Engineer: The target is Hcp from Methylocystaceae, the tube protein of a type VI secretion system. Its site is an exposed strand edge and the largely hydrophobic sheet face beside it.

Target sequence: MAVDAFLKIDGVKGESKVKGMNDWIDILDVNFSIHNRASSHYGGGQGVGRADFGDISFVKRYDKASPTLMLFCANGKHIDKVEVILRKAGGDNALDFLKIEMKRCFVTSVVPSGLTSGDGMEQLSLSFEEFDLTYQEQDEKGKKADAAKFFYDVKAQEKKN

Starting minibinder, 63 residues: DDDDVEERLAPMAKAFSLGLELLFDGKLDRPVTLTVVFEDGSIIRVQVDSEDGTVSFSYRRPR

Backbone model:
Amino acid sequence: MAVDAFLKIDGVKGESKVKGMNDWIDILDVNFSIHNRASSHYGGGQGVGRADFGDISFVKRYDKASPTLMLFCANGKHIDKVEVILRKAGGDNALDFLKIEMKRCFVTSVVPSGLTSGDGMEQLSLSFEEFDLTYQEQDEKGKKADAAKFFYDVKAQEKKN
Amino acid sequence: DDDDVEERLAPMAKAFSLGLELLFDGKLDRPVTLTVVFEDGSIIRVQVDSEDGTVSFSYRRPR
Repeated sequence: MAVDAFLKIDGVKGESKVKGMNDWIDILDVNFSIHNRASSHYGGGQGVGRADFGDISFVKRYDKASPTLMLFCANGKHIDKVEVILRKAGGDNALDFLKIEMKRCFVTSVVPSGLTSGDGMEQLSLSFEEFDLTYQEQDEKGKKADAAKFFYDVKAQEKKN
Repeated sequence: DDDDVEERLAPMAKAFSLGLELLFDGKLDRPVTLTVVFEDGSIIRVQVDSEDGTVSFSYRRPR
């Protein structure tokens, strides 16, 4: 079973030709974390800790999206929506089992690597004001089943079920 | 076996959601690390670090 990851950033065209993912960006890595000192074992009992969302980061190969992303980073372009999809490939039934949707994003860094080696990769980081994650289960018959969801509005400092 | 991967992935997603709920409520009490390795060598990992009050997610494709 192969797993593919795709990134869509409003106003940016990538090179994917995968069905349903035309012009999405192919990505190799996704990473993010959330920290809350109030939940830390070493945080004091008085922690009115504000959750601190780290930027979400990606690793991707250079593609036609790269110059656009560098421009957006340099000029502080406000991006309305960013989507990440992890797709389970193979068999008769591909399934988009993880979806992350973020709103009101900025490109916070683009760090190239491998330019002299010919491997042409870059690390991309984004900030966001809303974060929506959905995991989609598949039942025994290959149909959609239960979903696990998480939503947080970073600006309002509020989670919603 | 694709069904085996699916069976591990669903508990990971539910643990991740619960970990985030507990994080925001300030109620993380124990560490959890869940890892799924796919047949192509891709890895998804969810880590709950109650010492630091951190929940993290990573996906990595083999190069």

How do they meet?

Analyst: All structures and binding effects here are computed, not measured. The binder's third strand pairs with the target backbone from L28 to N36, while its helix lies across target F32, Y135 and F150. Each trial is compared with the baseline, the best design so far.

Engineer: What is your verdict on A10D, E21S, E51R and R60K together: help, hindrance or neither?

Analyst: A predicted hindrance. Helix residue A10 rests against target E137 and hydrogen-bonds through its backbone to target Y135, and aspartate does neither. Loop residue 51 loses its hold on target H41 and Y42, and salt bridges to target K88 and E137 disappear. The other two swaps change few contacts, but the blame cannot be separated.

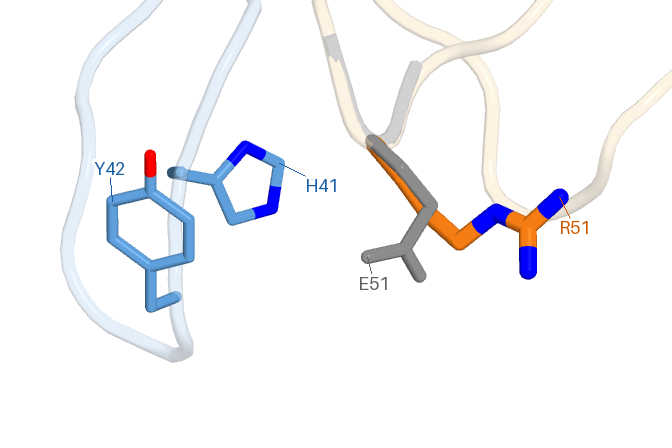
E51R is shown near target H41 and Y42, with the old side chain gray, the new one orange and target residues blue. Only one of the repeated predictions is pictured each time, with dashes for its possible hydrogen bonds; a bond that most other predictions lack is treated as absent in the text.

Engineer: Does L23S improve binding?

Analyst: No, predicted binding is worse. This helix leucine sits against target I34 and N36. Serine, small and polar, gives up that packing and a backbone bond to target S39. Nearby binder residues lose contacts too, so leucine probably helps seat this end of the helix.

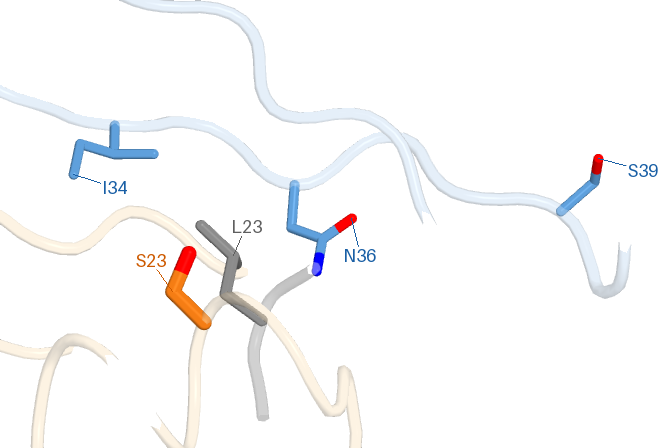
L23S is shown with target I34, N36 and S39.

Engineer: Classify binding after E39P: increased, decreased or unchanged.

Analyst: Increased, in the prediction, so this becomes the baseline. The loop residue still touches target M1 but loses its hydrogen bond there. The contacts don't explain the gain, though proline may stiffen the loop.

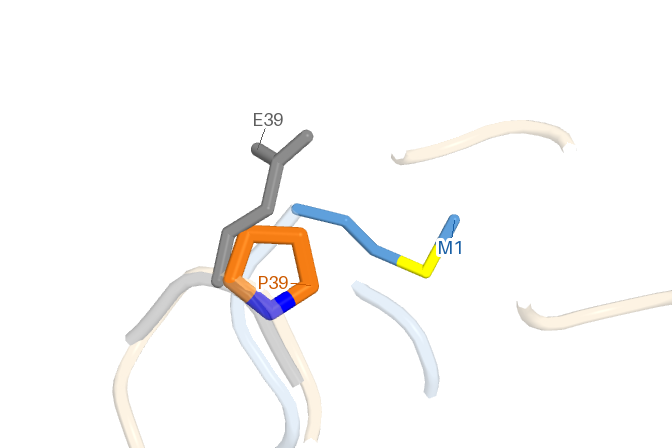
E39P is shown beside target M1.

Engineer: Are L20P, F24L, Y59F and R63L a help or a hindrance?

Analyst: A large predicted hindrance. Binder position 24 keeps target A51 but loses I34, F53, F150 and Y152. In the binder's third strand, a hydrogen bond to target V3 and a salt bridge to target D29 go. Proline retains the contacts of binder L20 but may distort the helix. No swap is isolated as the cause.

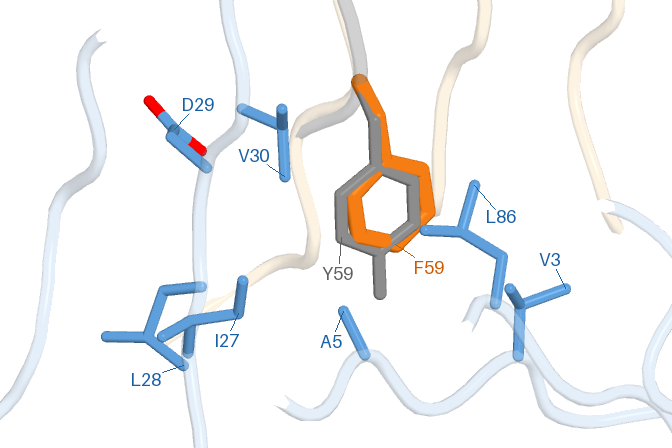
Y59F is shown among target V3, A5, V30 and L86.

Engineer: Do D2S, E21K, S50Y and R61M improve binding?

Analyst: No, modelled binding worsens. The new loop tyrosine gains packing and hydrogen bonds with target H41, but uncharged methionine cannot keep binder R61's salt bridge to target D4, and binder position 2 nearly lets go of target M1. Those losses may outweigh the gain.

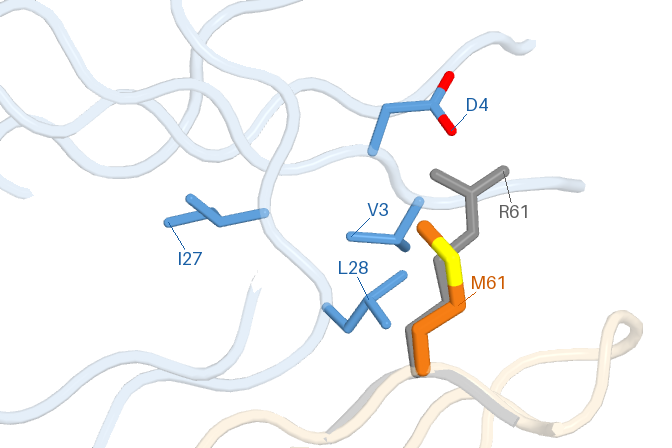
R61M is shown with target D4 and L28.

Engineer: How do you classify S42M?

Analyst: Predicted binding is greatly decreased. This serine in the second strand only grazes target V3. With methionine, the binder cannot be placed reliably, so crowding by the longer side chain is only a guess.

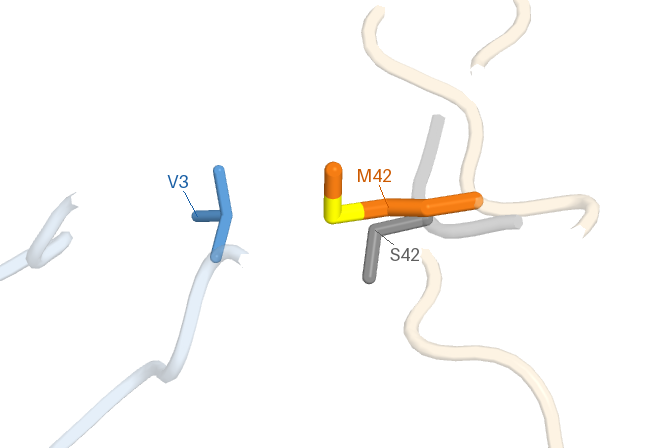
S42M is shown beside target V3.

Engineer: Your verdict on L23Y, F24V, E51R and R60E?

Analyst: A large hindrance, as computed. In the baseline, binder L23 and F24 cover target I34 and nearby aromatics, and binder R60 lies against target D29. Tyrosine might crowd the helix end and glutamate might repel that aspartate, but there is no trustworthy structure to check.

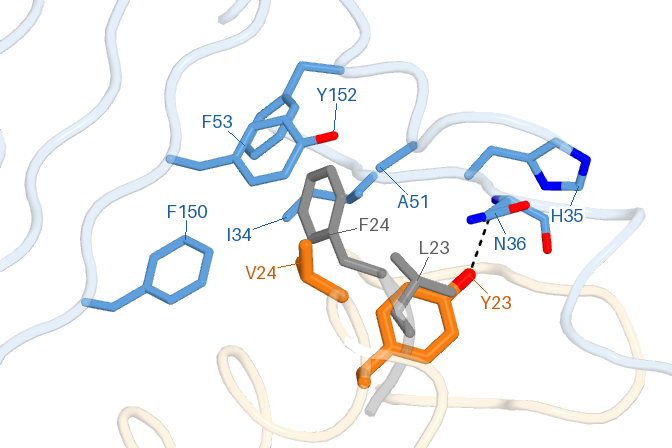
F24V and L23Y are shown with target I34, N36, F53 and F150.

Engineer: Does G53S improve binding?

Analyst: No, it is predicted to weaken it. This third-strand position keeps its backbone bonds to target H35 and N36. Contacts with target M1, S39 and E137 disappear elsewhere, with no evident local cause.

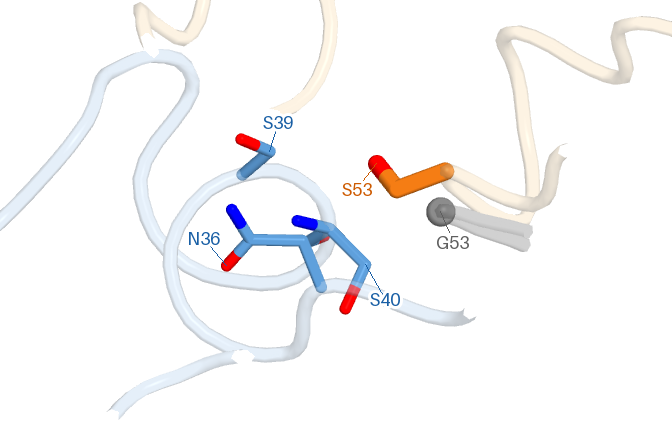
G53S is shown near target N36, S39 and S40.

Engineer: Classify the trial combining E6S, L20W, F57H and S58M.

Analyst: Expected binding is greatly decreased, and no dependable arrangement emerges. Serine removes the charge that pairs with target K88. Histidine is more polar than the ring it replaces against target F32 and L98, and tryptophan may be too bulky beside target I34 and F150. Any of the swaps could contribute.

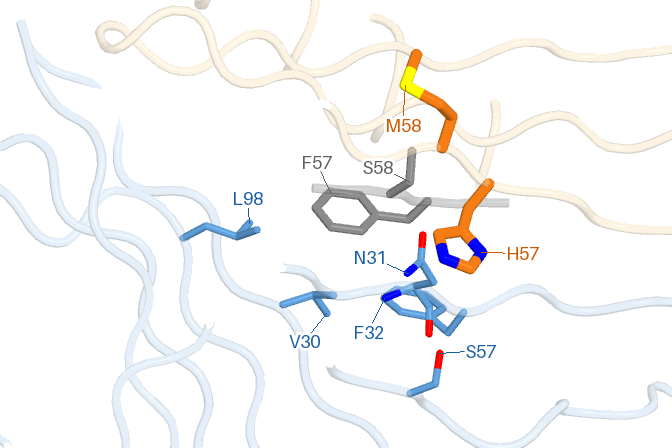
F57H and S58M are laid onto the earlier design's pose, near target V30, N31, F32 and L98.

Engineer: Is F16M a help, a hindrance or neither?

Analyst: Neither, really, by prediction, so the baseline stays. This helix position keeps target L133 and loses target F32, suggesting that its ring is not essential.

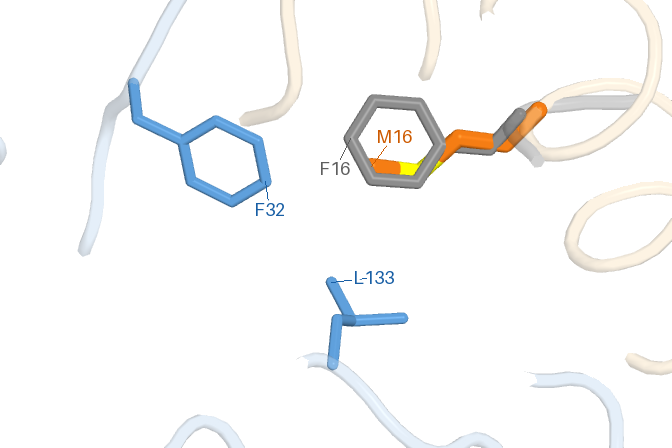
F16M is shown with target F32 and L133.

Engineer: Does G53N improve binding?

Analyst: No, it is modelled as roughly neutral and is not kept. Asparagine preserves the backbone pairing with target N36 and adds packing there, while contacts with target H35 and S39 are lost. Since it is larger than serine, size alone cannot explain the serine result.

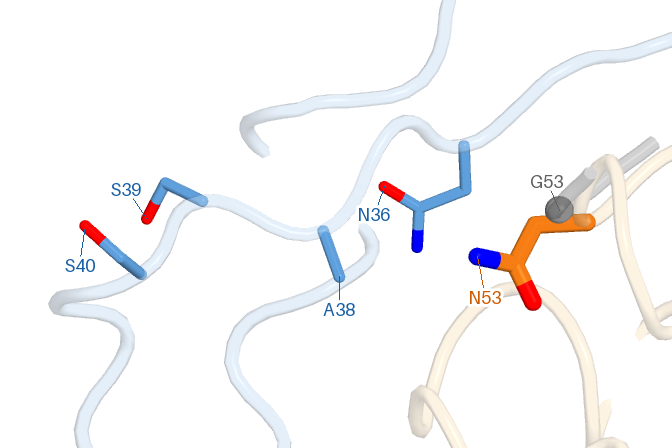
G53N is shown near target N36, A38 and S39.

Engineer: How would you classify F38I?

Analyst: Predicted binding is about unchanged, and phenylalanine stays. In the first strand, isoleucine still covers target M1 and V3 and adds A2, although the helix loses some packing. Either hydrophobic shape seems acceptable.

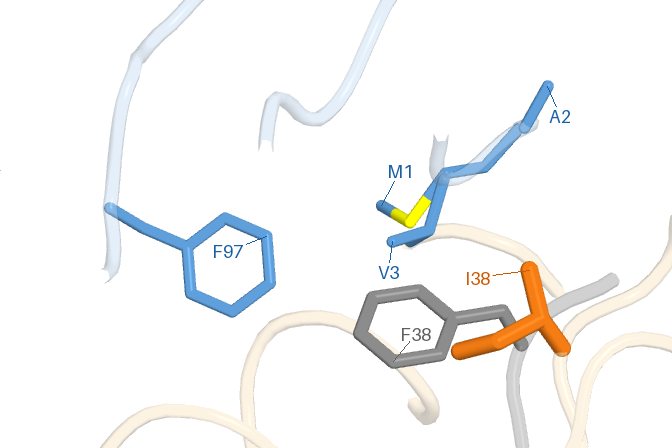
F38I is shown with target M1, A2, V3 and F97.

Engineer: What is your verdict on A13M?

Analyst: A large predicted help, and the new baseline. Both residues meet target Y135 from the helix. Methionine's long, flexible side chain may fill the space beside that ring better, though the contacts change too little to explain so large a gain.

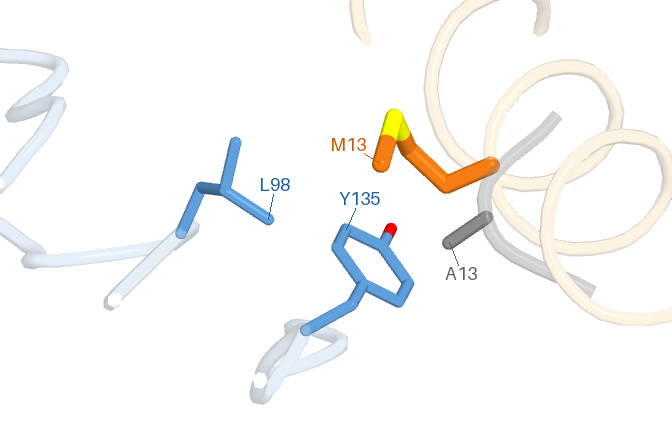
A13M is shown with target L98 and Y135.

Engineer: Does R61K improve binding?

Analyst: No, the prediction is roughly neutral, so arginine stays. Lysine keeps the salt bridge to target D4 and the backbone pairing with target L28. Apparently either positive side chain serves.

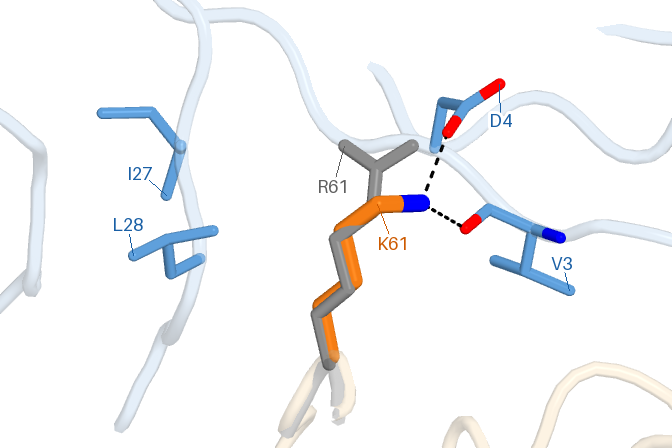
R61K is shown with target V3, D4 and L28.

Engineer: Classify the effect of L22W.

Analyst: Computed binding is greatly decreased. Both residues merely brush target S39, and binder G26 loses its backbone bond to that serine. This explains little, but the bulky ring may disturb the turn after the helix.

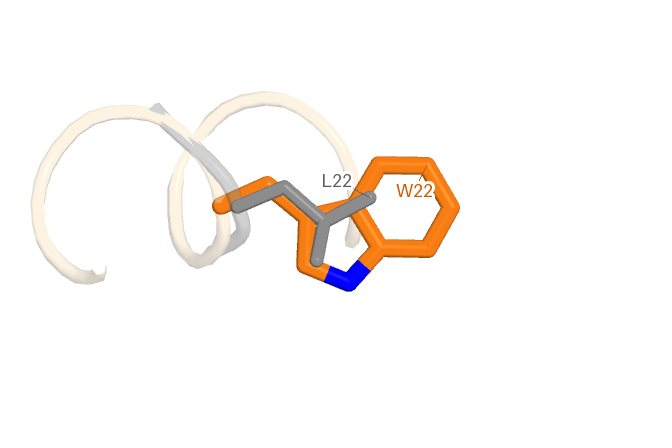
L22W is shown with no target residue close enough to draw.

Engineer: Is F24V alone a help or a hindrance?

Analyst: A predicted help, and it joins the baseline. Valine gives up target I34 and A51 but keeps F53, F150, Y152 and K159. Elsewhere the helix gains packing against target L98, Y135 and F150, so the smaller residue may let it settle better. The earlier setback with this swap probably involves its companions.

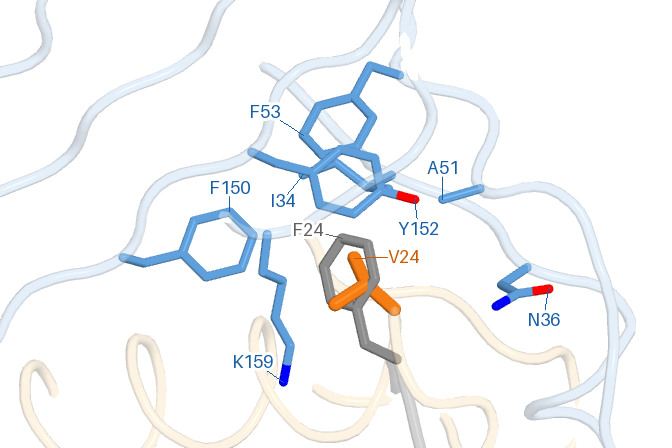
F24V is shown among target F53, F150, Y152 and K159.

Engineer: Do S17I, L20M, Y59F and R60Q improve binding?

Analyst: Yes, predicted binding improves, and all are kept. On the helix, isoleucine adds packing against target L133 and A148, while methionine reaches target F32 and L133 as well as I34 and F150. On the strand, removing the tyrosine hydroxyl costs a bond to target V3, and glutamine only skims target D29. Broader hydrophobic coverage plausibly outweighs those losses, but the credit belongs to the group.

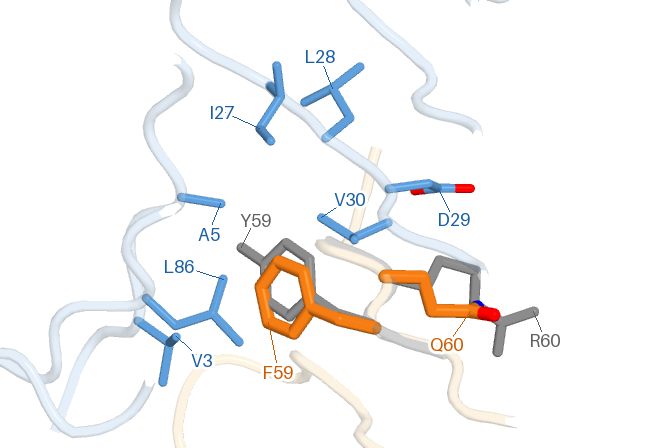
Y59F and R60Q are shown near target V3, D29, V30 and L86.

Engineer: Which design is best overall?

Analyst: The one carrying A13M, S17I, L20M, F24V, E39P, Y59F and R60Q. It is predicted to bind far better than the start, with a confidently modelled interface.

Final sequence: DDDDVEERLAPMMKAFILGMELLVDGKLDRPVTLTVVFPDGSIIRVQVDSEDGTVSFSFQRPR

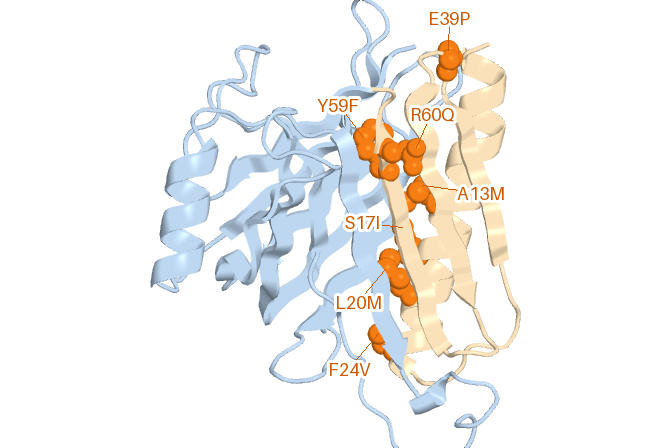
The final complex shows the target pale blue, the binder pale orange and side chains that differ from the start as orange spheres.

Engineer: So what does this target want from a binder?

Analyst: The predictions favor a strand paired along target L28 to N36, with hydrophobic rings at binder positions 57 and 59 and positive charges at 61 and 63 facing target D4 and D29. On the binder's helix, they favor methionine at 13 most clearly, leucine at 23 and compact valine at 24. Isoleucine at 17 and methionine at 20 have support only as part of a group. Proline suits loop position 39, while 16 and 38 each tolerate another hydrophobic shape.

They disfavor serine at binder positions 23 and 53, methionine at 42 and tryptophan at 22, the last two despite hardly any starting contact with the target. Less certainly, the combined trials argue against proline or tryptophan at binder position 20 and against giving up the salt bridges around the hydrophobic face.